The target is a Heme NO-binding domain-containing protein from a Myxococcales bacterium.

Target sequence: MLWAYRAFLMERGYLESVLTRLSDRNRTLLASDDLPSWVDVESFNEAIAAVFDVGGMRLVRDLGAYIADLLVDTRQEPDMEQALERCAKLVSELTSGFQVHFEPLRRVAGRIYIRSVAARQSELAAEAWGAAIERVLQRNCQRAWTLTEDLFEDRGGSTLSVLCDWKRATAAAPDSQRIFAA

Starting minibinder sequence: MSIKKKVEIKDDDGKIVYEIFIDAYDDNEPGSNAILIEINIFKYDEDTDTAEKLKEIEIEIPV

Here is the predicted structure of the unmutated complex.
Amino acid sequence: MLWAYRAFLMERGYLESVLTRLSDRNRTLLASDDLPSWVDVESFNEAIAAVFDVGGMRLVRDLGAYIADLLVDTRQEPDMEQALERCAKLVSELTSGFQVHFEPLRRVAGRIYIRSVAARQSELAAEAWGAAIERVLQRNCQRAWTLTEDLFEDRGGSTLSVLCDWKRATAAAPDSQRIFAA
Amino acid sequence: MSIKKKVEIKDDDGKIVYEIFIDAYDDNEPGSNAILIEINIFKYDEDTDTAEKLKEIEIEIPV
Repeated sequence: MLWAYRAFLMERGYLESVLTRLSDRNRTLLASDDLPSWVDVESFNEAIAAVFDVGGMRLVRDLGAYIADLLVDTRQEPDMEQALERCAKLVSELTSGFQVHFEPLRRVAGRIYIRSVAARQSELAAEAWGAAIERVLQRNCQRAWTLTEDLFEDRGGSTLSVLCDWKRATAAAPDSQRIFAA
Repeated sequence: MSIKKKVEIKDDDGKIVYEIFIDAYDDNEPGSNAILIEINIFKYDEDTDTAEKLKEIEIEIPV
């Protein structure tokens, strides 16, 4: 996760601006040649807040989508429910601060729970999560939309509940094939 | 701050024919101090759970 965060900031030209807004710990971690995974929720909250300070909510949501594009590969998952379950498992394995669970509701709707361990995740972090989830959904459909249902304290941390709503795009018929066949 | 709304438009039989998604958030990147409003309009088929994107409108309100 830290690798993708640094890559995003480098690509957008904001690395130095963001570094000035971080604690010495996070600044040192981002300057390292051998970047670890995110290890705690408070560092995650700080990282997202620094992005918000530079570019507002637009940049926070762009970060979430960028991380999803780099770290989540759902191309081998033909079913959206399976893609979301794989995403949840991957995030839970890549971080020590978060546990992710997907609950299917209908064929084209589900709920994702994101539990932060030992500290409350911020509302800004919730926005980054929503954008990441939307991006995962968008890979396989033209209509993907998420809504934060709740963010509440839970066993010393917090739980974020995200409603997911998607529809498959009408597959483009190969109209060029019909032109040639006629 | 962000705002997210969904509007459903139904025909005379009560079937959803269109969906409109409205998302608004601030954009404070250098040179872009504004509120961004994204409107996405879809034609929806309830029988197949499929949607066709008809229009995407982006409104930028400088602040």

All structures here were computed rather than measured, and every gain, loss or neutral effect is likewise a prediction.

## Mutant 1

The starting binder received p.Glu19Gln and p.Asp49Glu, and predicted binding was sharply reduced. Binder Glu19 and Asp49 had formed salt bridges with target Arg143 and Arg107, respectively. Glutamine removed one charge, while glutamate extended the other by a carbon. Either could have disturbed a pairing, but the mutant could not be placed reliably.

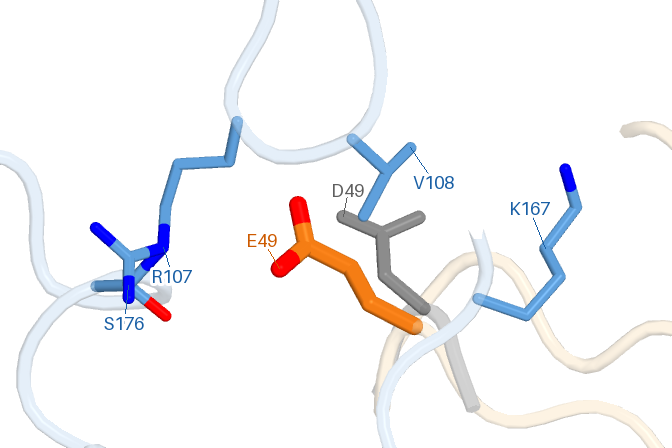
Close-up of p.Asp49Glu with target Arg107, Val108, Lys167 and Ser176, showing the old side chain in gray, the new in orange and target residues in blue. Dashes in these pictures mark polar contacts in a single prediction; the discussion ignores those that don't recur across predictions.

## Mutant 2

With p.Lys6Tyr, p.Tyr25Asp, p.Thr48Glu and p.Glu58Gln, the binder was predicted to bind far worse than the start. No dependable complex emerged. Binder Lys6 had paired with target Asp165, and binder Tyr25 had rested against target Met57, Arg58 and Arg61. Losing that charge and that ring were plausible causes, since the other two positions had made little contact.

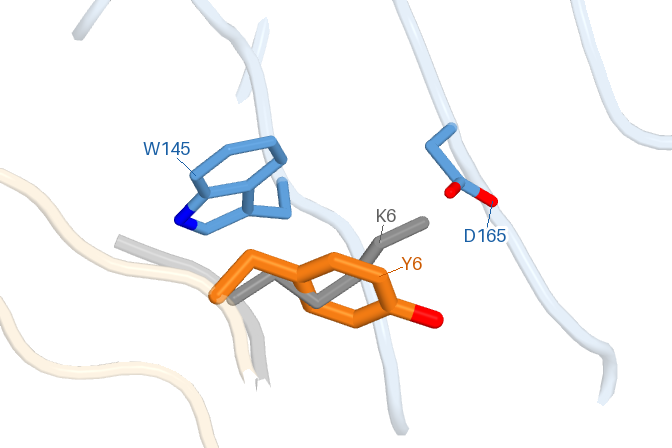
The p.Lys6Tyr change, laid onto the earlier design's pose, with target Trp145 and Asp165.

## Mutant 3

Together, p.Asp27Asn and p.Asn28Phe strengthened the modelled interaction, giving a new best design so far. Binder Asn27 gave up the salt bridge to target Arg58, while binder Phe28 kept the backbone hydrogen bond to target Gly55 and contact with Gly55 and Gly56. Glycines leave backbone exposed, which a flat ring may cover well, although neither change was tested alone.

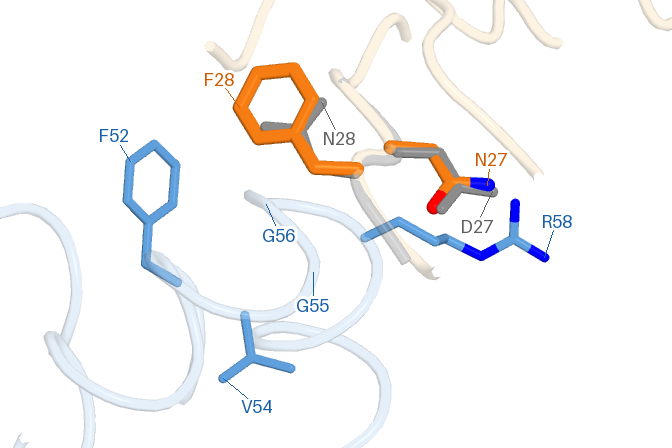
Changes p.Asn28Phe and p.Asp27Asn with target Phe52, Val54, Gly55, Gly56 and Arg58.

## Mutant 4

Adding p.Lys4Val, p.Glu19Asp, p.Phe42Ala and p.Ala51Ile produced a much weaker expected binder. Its position on the target was uncertain. Valine could not reproduce the salt bridge from binder Lys4 to target Glu134, and alanine lacked the ring that binder Phe42 had laid against target Arg143. Isoleucine may also have crowded the site where binder Ala51 made backbone hydrogen bonds with target Arg168 and Thr170.

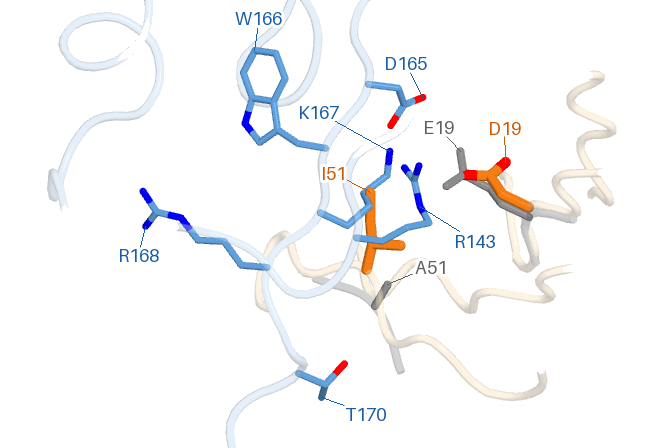
Changes p.Ala51Ile and p.Glu19Asp, laid onto the earlier pose, with target Arg143, Asp165, Trp166, Lys167, Arg168 and Thr170.

## Mutant 5

The combination of p.Lys5Met, p.Glu19Thr, p.Phe28Ile and p.Pro30Ile underperformed badly in silico. No trustworthy arrangement was found. Binder Glu19, by then paired with target Lys167, lost its charge. In the binder's loop, branched side chains replaced Phe28 and Pro30, which had touched target Tyr14, and may have altered the loop's shape.

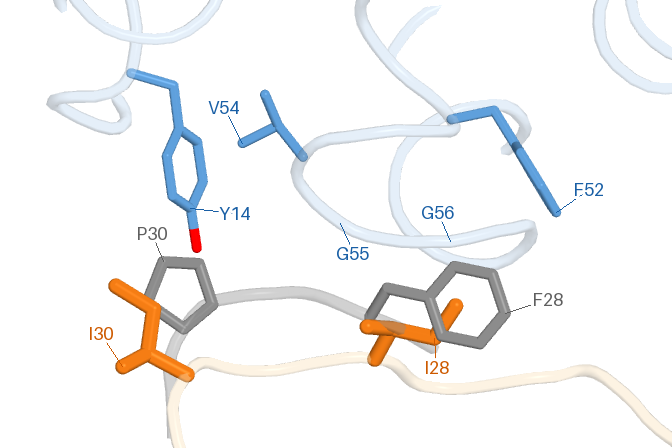
Changes p.Phe28Ile and p.Pro30Ile with target Tyr14, Phe52, Val54, Gly55 and Gly56.

## Mutant 6

Predicted binding was reduced by p.Lys6Met with p.Lys53Glu. Binder Met6 still lay against target Trp145 but could not form lysine's salt bridge to Asp165. Binder Glu53 gained a salt bridge to target Arg143 and contact with Pro174. The lost charge at position 6 may have outweighed those gains, and mutant 3 remained the best design so far.

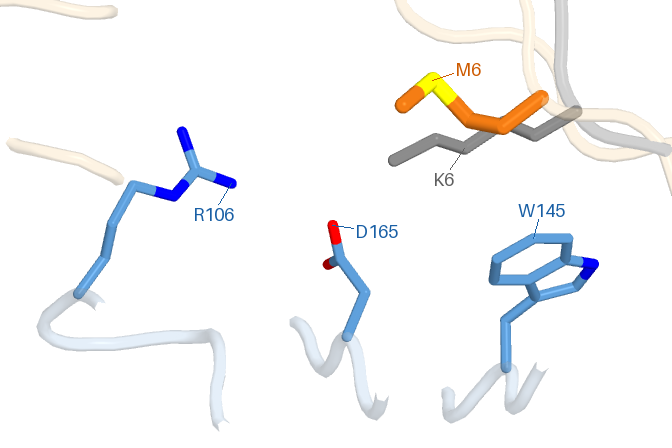
The p.Lys6Met change with target Arg106, Trp145 and Asp165.

## Mutant 7

The modelled interaction became much weaker with p.Ser2Ala and p.Phe42Ala. Without its hydroxyl, binder residue 2 lost a hydrogen bond to target Glu127, and without its ring, binder residue 42 lost contact with target Arg143. The binder also shifted, suggesting that one or both side chains had helped position it.

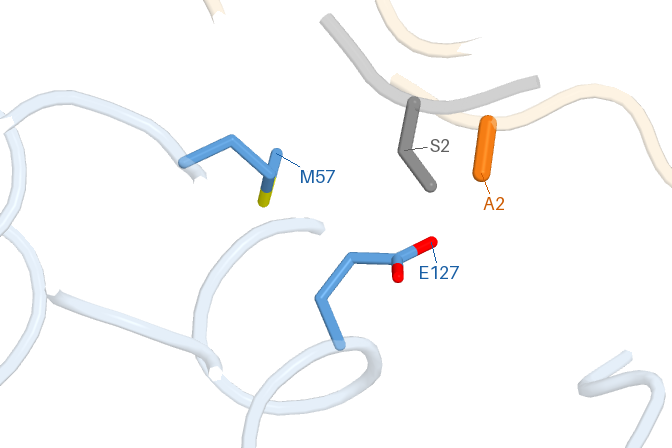
The p.Ser2Ala change with target Met57 and Glu127.

## Mutant 8

A mutant carrying p.Tyr25Phe, p.Phe42Tyr, p.Tyr44Asp and p.Lys55Ala outperformed mutant 3 in silico and became the best design so far. Binder Phe25 stayed against target Met57 and Arg61 despite losing a hydrogen bond to the latter, and binder Tyr42 kept a ring against target Arg143. Binder Asp44 added a salt bridge to target Lys167, while binder Glu19 switched from Lys167 back to Arg143. Better charge matching with both rings preserved was a plausible explanation.

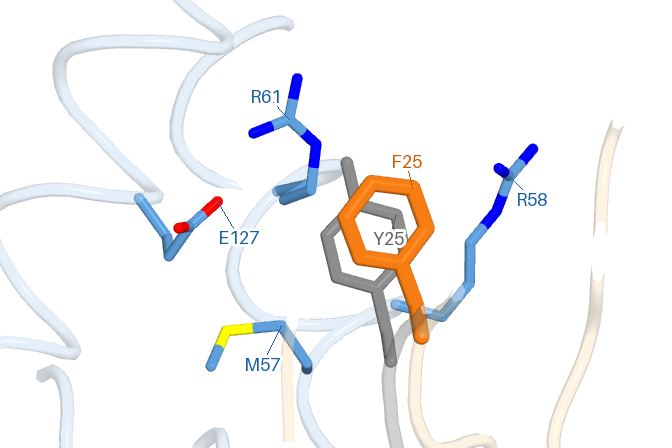
The p.Tyr25Phe change with target Met57, Arg58, Arg61 and Glu127.

## Mutant 9

Predicted binding was essentially unchanged by p.Asp26Tyr, p.Asp49Gln, p.Ile57Ala and p.Glu60Ile, which were not retained. Binder residue 26 lost backbone hydrogen bonds to target Met57 and Arg58. Binder Gln49 lost the salt bridge to target Arg107 but stayed in contact, so that charge appeared dispensable here. New contacts, from binder Ala57's backbone to target Gln177 and from binder Ile60 to target Phe180, may have compensated.

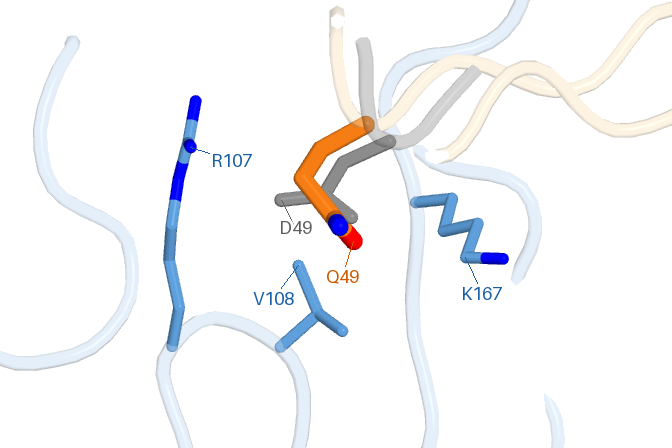
The p.Asp49Gln change with target Arg107, Val108 and Lys167.

## Mutant 10

After p.Asn27Tyr, p.Phe28Leu, p.Asp44Gln and p.Glu58Tyr, the binder was predicted to bind worse than mutant 8. Binder Leu28 lost phenylalanine's contact with target Phe52 and its backbone hydrogen bond to Gly55. Binder Gln44 could not keep the salt bridge to target Lys167, and binder Tyr58 gained contact with target Arg178 but lost a backbone bond to Ala181. Any of these losses could have contributed.

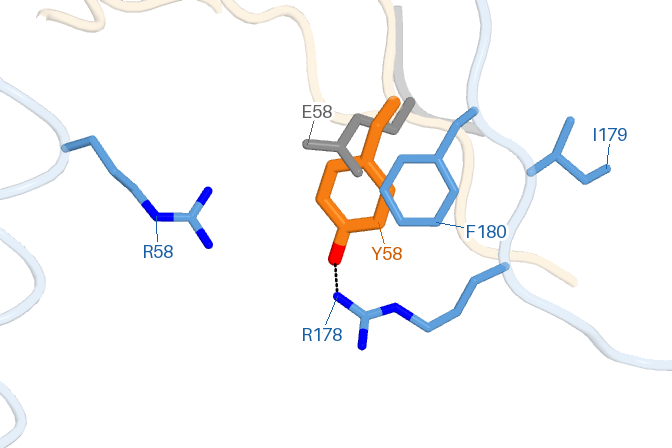
The p.Glu58Tyr change with target Arg58, Arg178, Ile179 and Phe180.

## Mutant 11

The pair p.Lys43Arg and p.Lys53Glu left the modelled interaction about as strong as before, and mutant 8 was kept. Binder residue 43 had no stable contact in either form. Binder Glu53 settled against target Pro174 and binder Leu54 gained a backbone bond to target Asp175, but binder Glu56 lost its bonds to target Arg178 and Ile179. These exchanges apparently balanced.

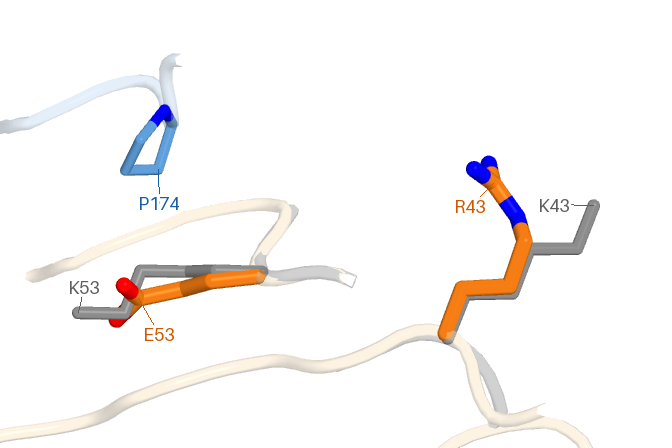
Changes p.Lys53Glu and p.Lys43Arg with target Pro174.

## Mutant 12

Predicted binding was improved by p.Met1Leu, p.Ile16Val, p.Leu36Ile and p.Lys53Glu, making this the best design so far. Binder Glu53 again met target Pro174, with much the same neighbouring rearrangements as in mutant 11, which had shown no gain. The other three positions made little or no target contact before or after. The contacts therefore did not explain the improvement.

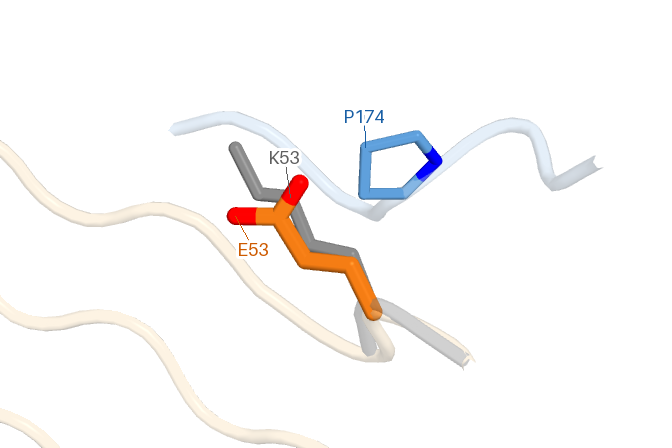
The p.Lys53Glu change with target Pro174.

## Mutant 13

Introducing p.Glu19Leu, p.Phe25Lys, p.Tyr42Leu and p.Asp49Gln greatly reduced predicted binding. The complex could not be modelled with confidence. Target Arg143 had been served by the charge of binder Glu19 and the ring of binder Tyr42, and leucine offered neither. Binder Lys25 would also have brought positive charge toward target Arg58 and Arg61. Binder Gln49, tolerated in mutant 9, was a less likely cause.

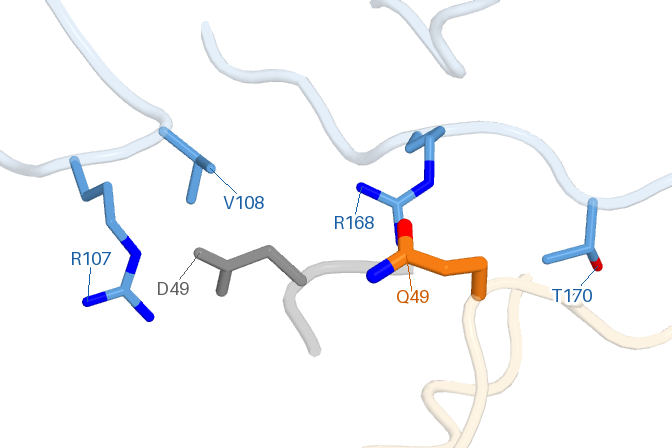
The p.Asp49Gln change, laid onto the earlier pose, with target Arg107, Val108, Arg168 and Thr170.

## Mutant 14

With p.Asp23Tyr, p.Thr50Glu, p.Ile57Asp and p.Pro62Tyr, the design underperformed mutant 12 in silico. Binder Tyr23 traded a salt bridge to target Arg61 for a hydrogen bond to Glu127, and binder Ser2 and Phe25 also lost their hold on Arg61. Binder Glu50 gained a salt bridge to target Arg168, while positions 57 and 62 lost faint contacts. Disruption around Arg61 may have cost more than the new pairing returned.

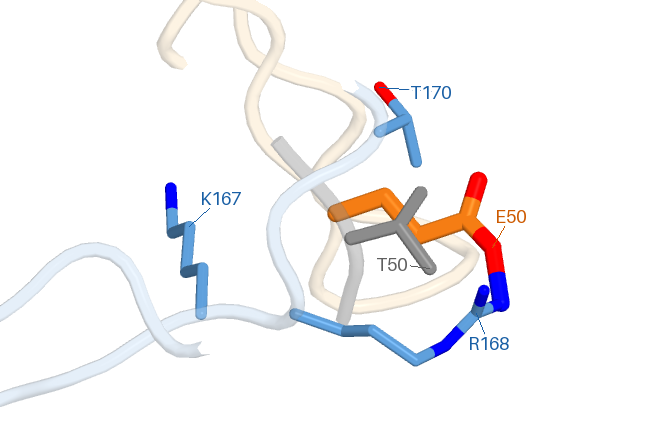
The p.Thr50Glu change with target Lys167, Arg168 and Thr170.

## Mutant 15

The changes p.Ser2Trp, p.Lys4Trp, p.Phe28Tyr and p.Thr50Glu made a far weaker expected binder. No binding geometry was well supported. Binder Ser2 had hydrogen-bonded to target Arg61 and Glu127, and binder Lys4 to target Thr146, besides pairing with Glu134. Two bulky tryptophans probably suited this polar network poorly, though their effect was not isolated.

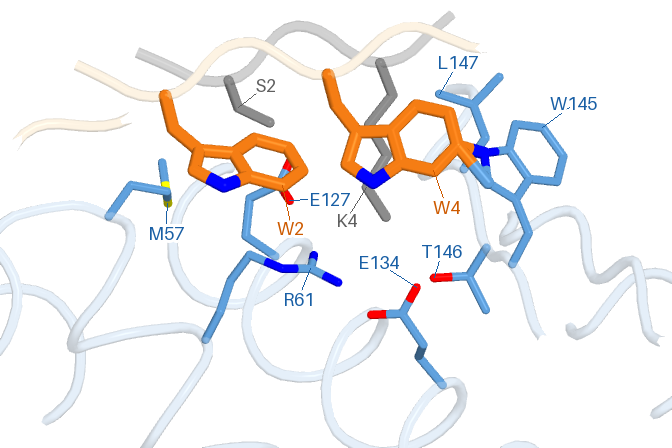
Changes p.Ser2Trp and p.Lys4Trp with target Met57, Arg61, Glu127, Glu134, Trp145, Thr146 and Leu147.

## Mutant 16

A mutant with p.Phe25Asn, p.Glu52Gly, p.Glu60Lys and p.Pro62Arg was predicted to bind much worse. Binder Asn25 no longer reached target Arg61, and binder Gly52 lost contact with target Ala172. Charge reversal at binder position 60 removed the salt bridge to target Arg178, and the backbone bond to Ile179 went too. Weakening two separate patches together may explain the large drop.

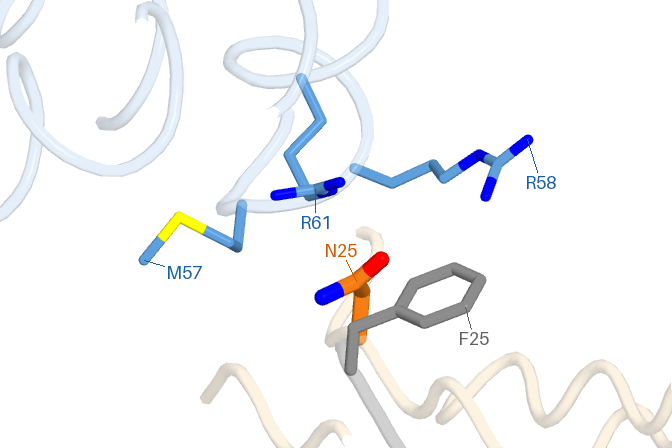
The p.Phe25Asn change with target Met57, Arg58 and Arg61.

## Mutant 17

Combining p.Ser2Ile and p.Phe28Asp greatly weakened the modelled interaction. The binder's placement was again unresolved. Isoleucine lacked the hydroxyl that binder Ser2 had offered target Arg61 and Glu127, and aspartate put a charge where binder Phe28 had covered target Gly55 and Gly56. Either could have been responsible.

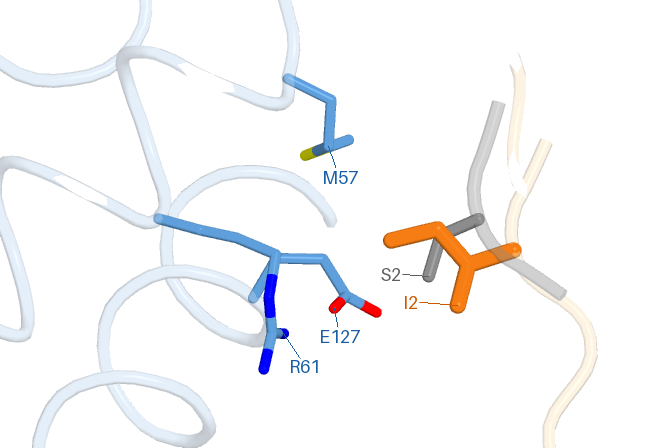
The p.Ser2Ile change with target Met57, Arg61 and Glu127.

## What the predictions favor

The best design overall was mutant 12, which carried the changes from mutants 3, 8 and 12. It was predicted to bind far better than the start, with a confidently modelled interface.

Final sequence: LSIKKKVEIKDDDGKVVYEIFIDAFDNFEPGSNAIIIEINIYKDDEDTDTAEELAEIEIEIPV

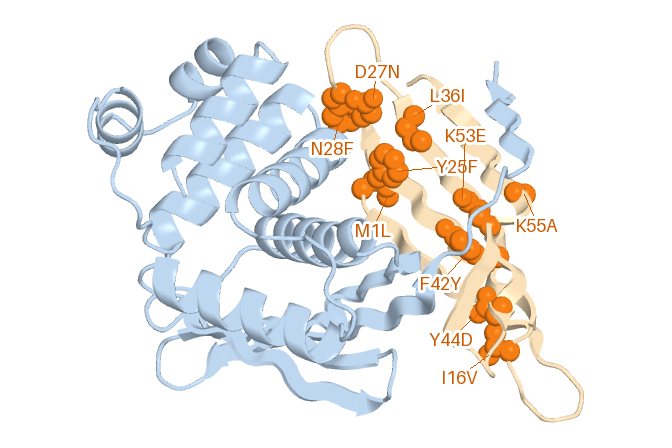
The final complex, with the target pale blue, the binder pale orange and side chains that differ from the start as orange spheres.

Because changes always came in groups, individual preferences remained inferences. The predictions favored aromatic rings at three binder positions: Phe25 against target Met57, Arg58 and Arg61, Phe28 over target Gly55 and Gly56, and Tyr42 against target Arg143. They also favored the small hydroxyl side chain of binder Ser2 between target Arg61 and Glu127.

Matching charges carried much of the remaining interface. Binder Lys4 and Lys6 met target Glu134 and Asp165, while binder Glu19, Asp23, Asp44 and Glu60 met target Arg143, Arg61, Lys167 and Arg178, respectively. The binder's last strand made backbone hydrogen bonds along target Arg168 to Ala181, and neutral replacements at binder positions 49 and 60 were tolerated in one combination.

The predictions argued against removing those three rings, replacing binder Ser2, Lys4, Lys6 or Glu19, or making the last strand more positive beside target Arg178.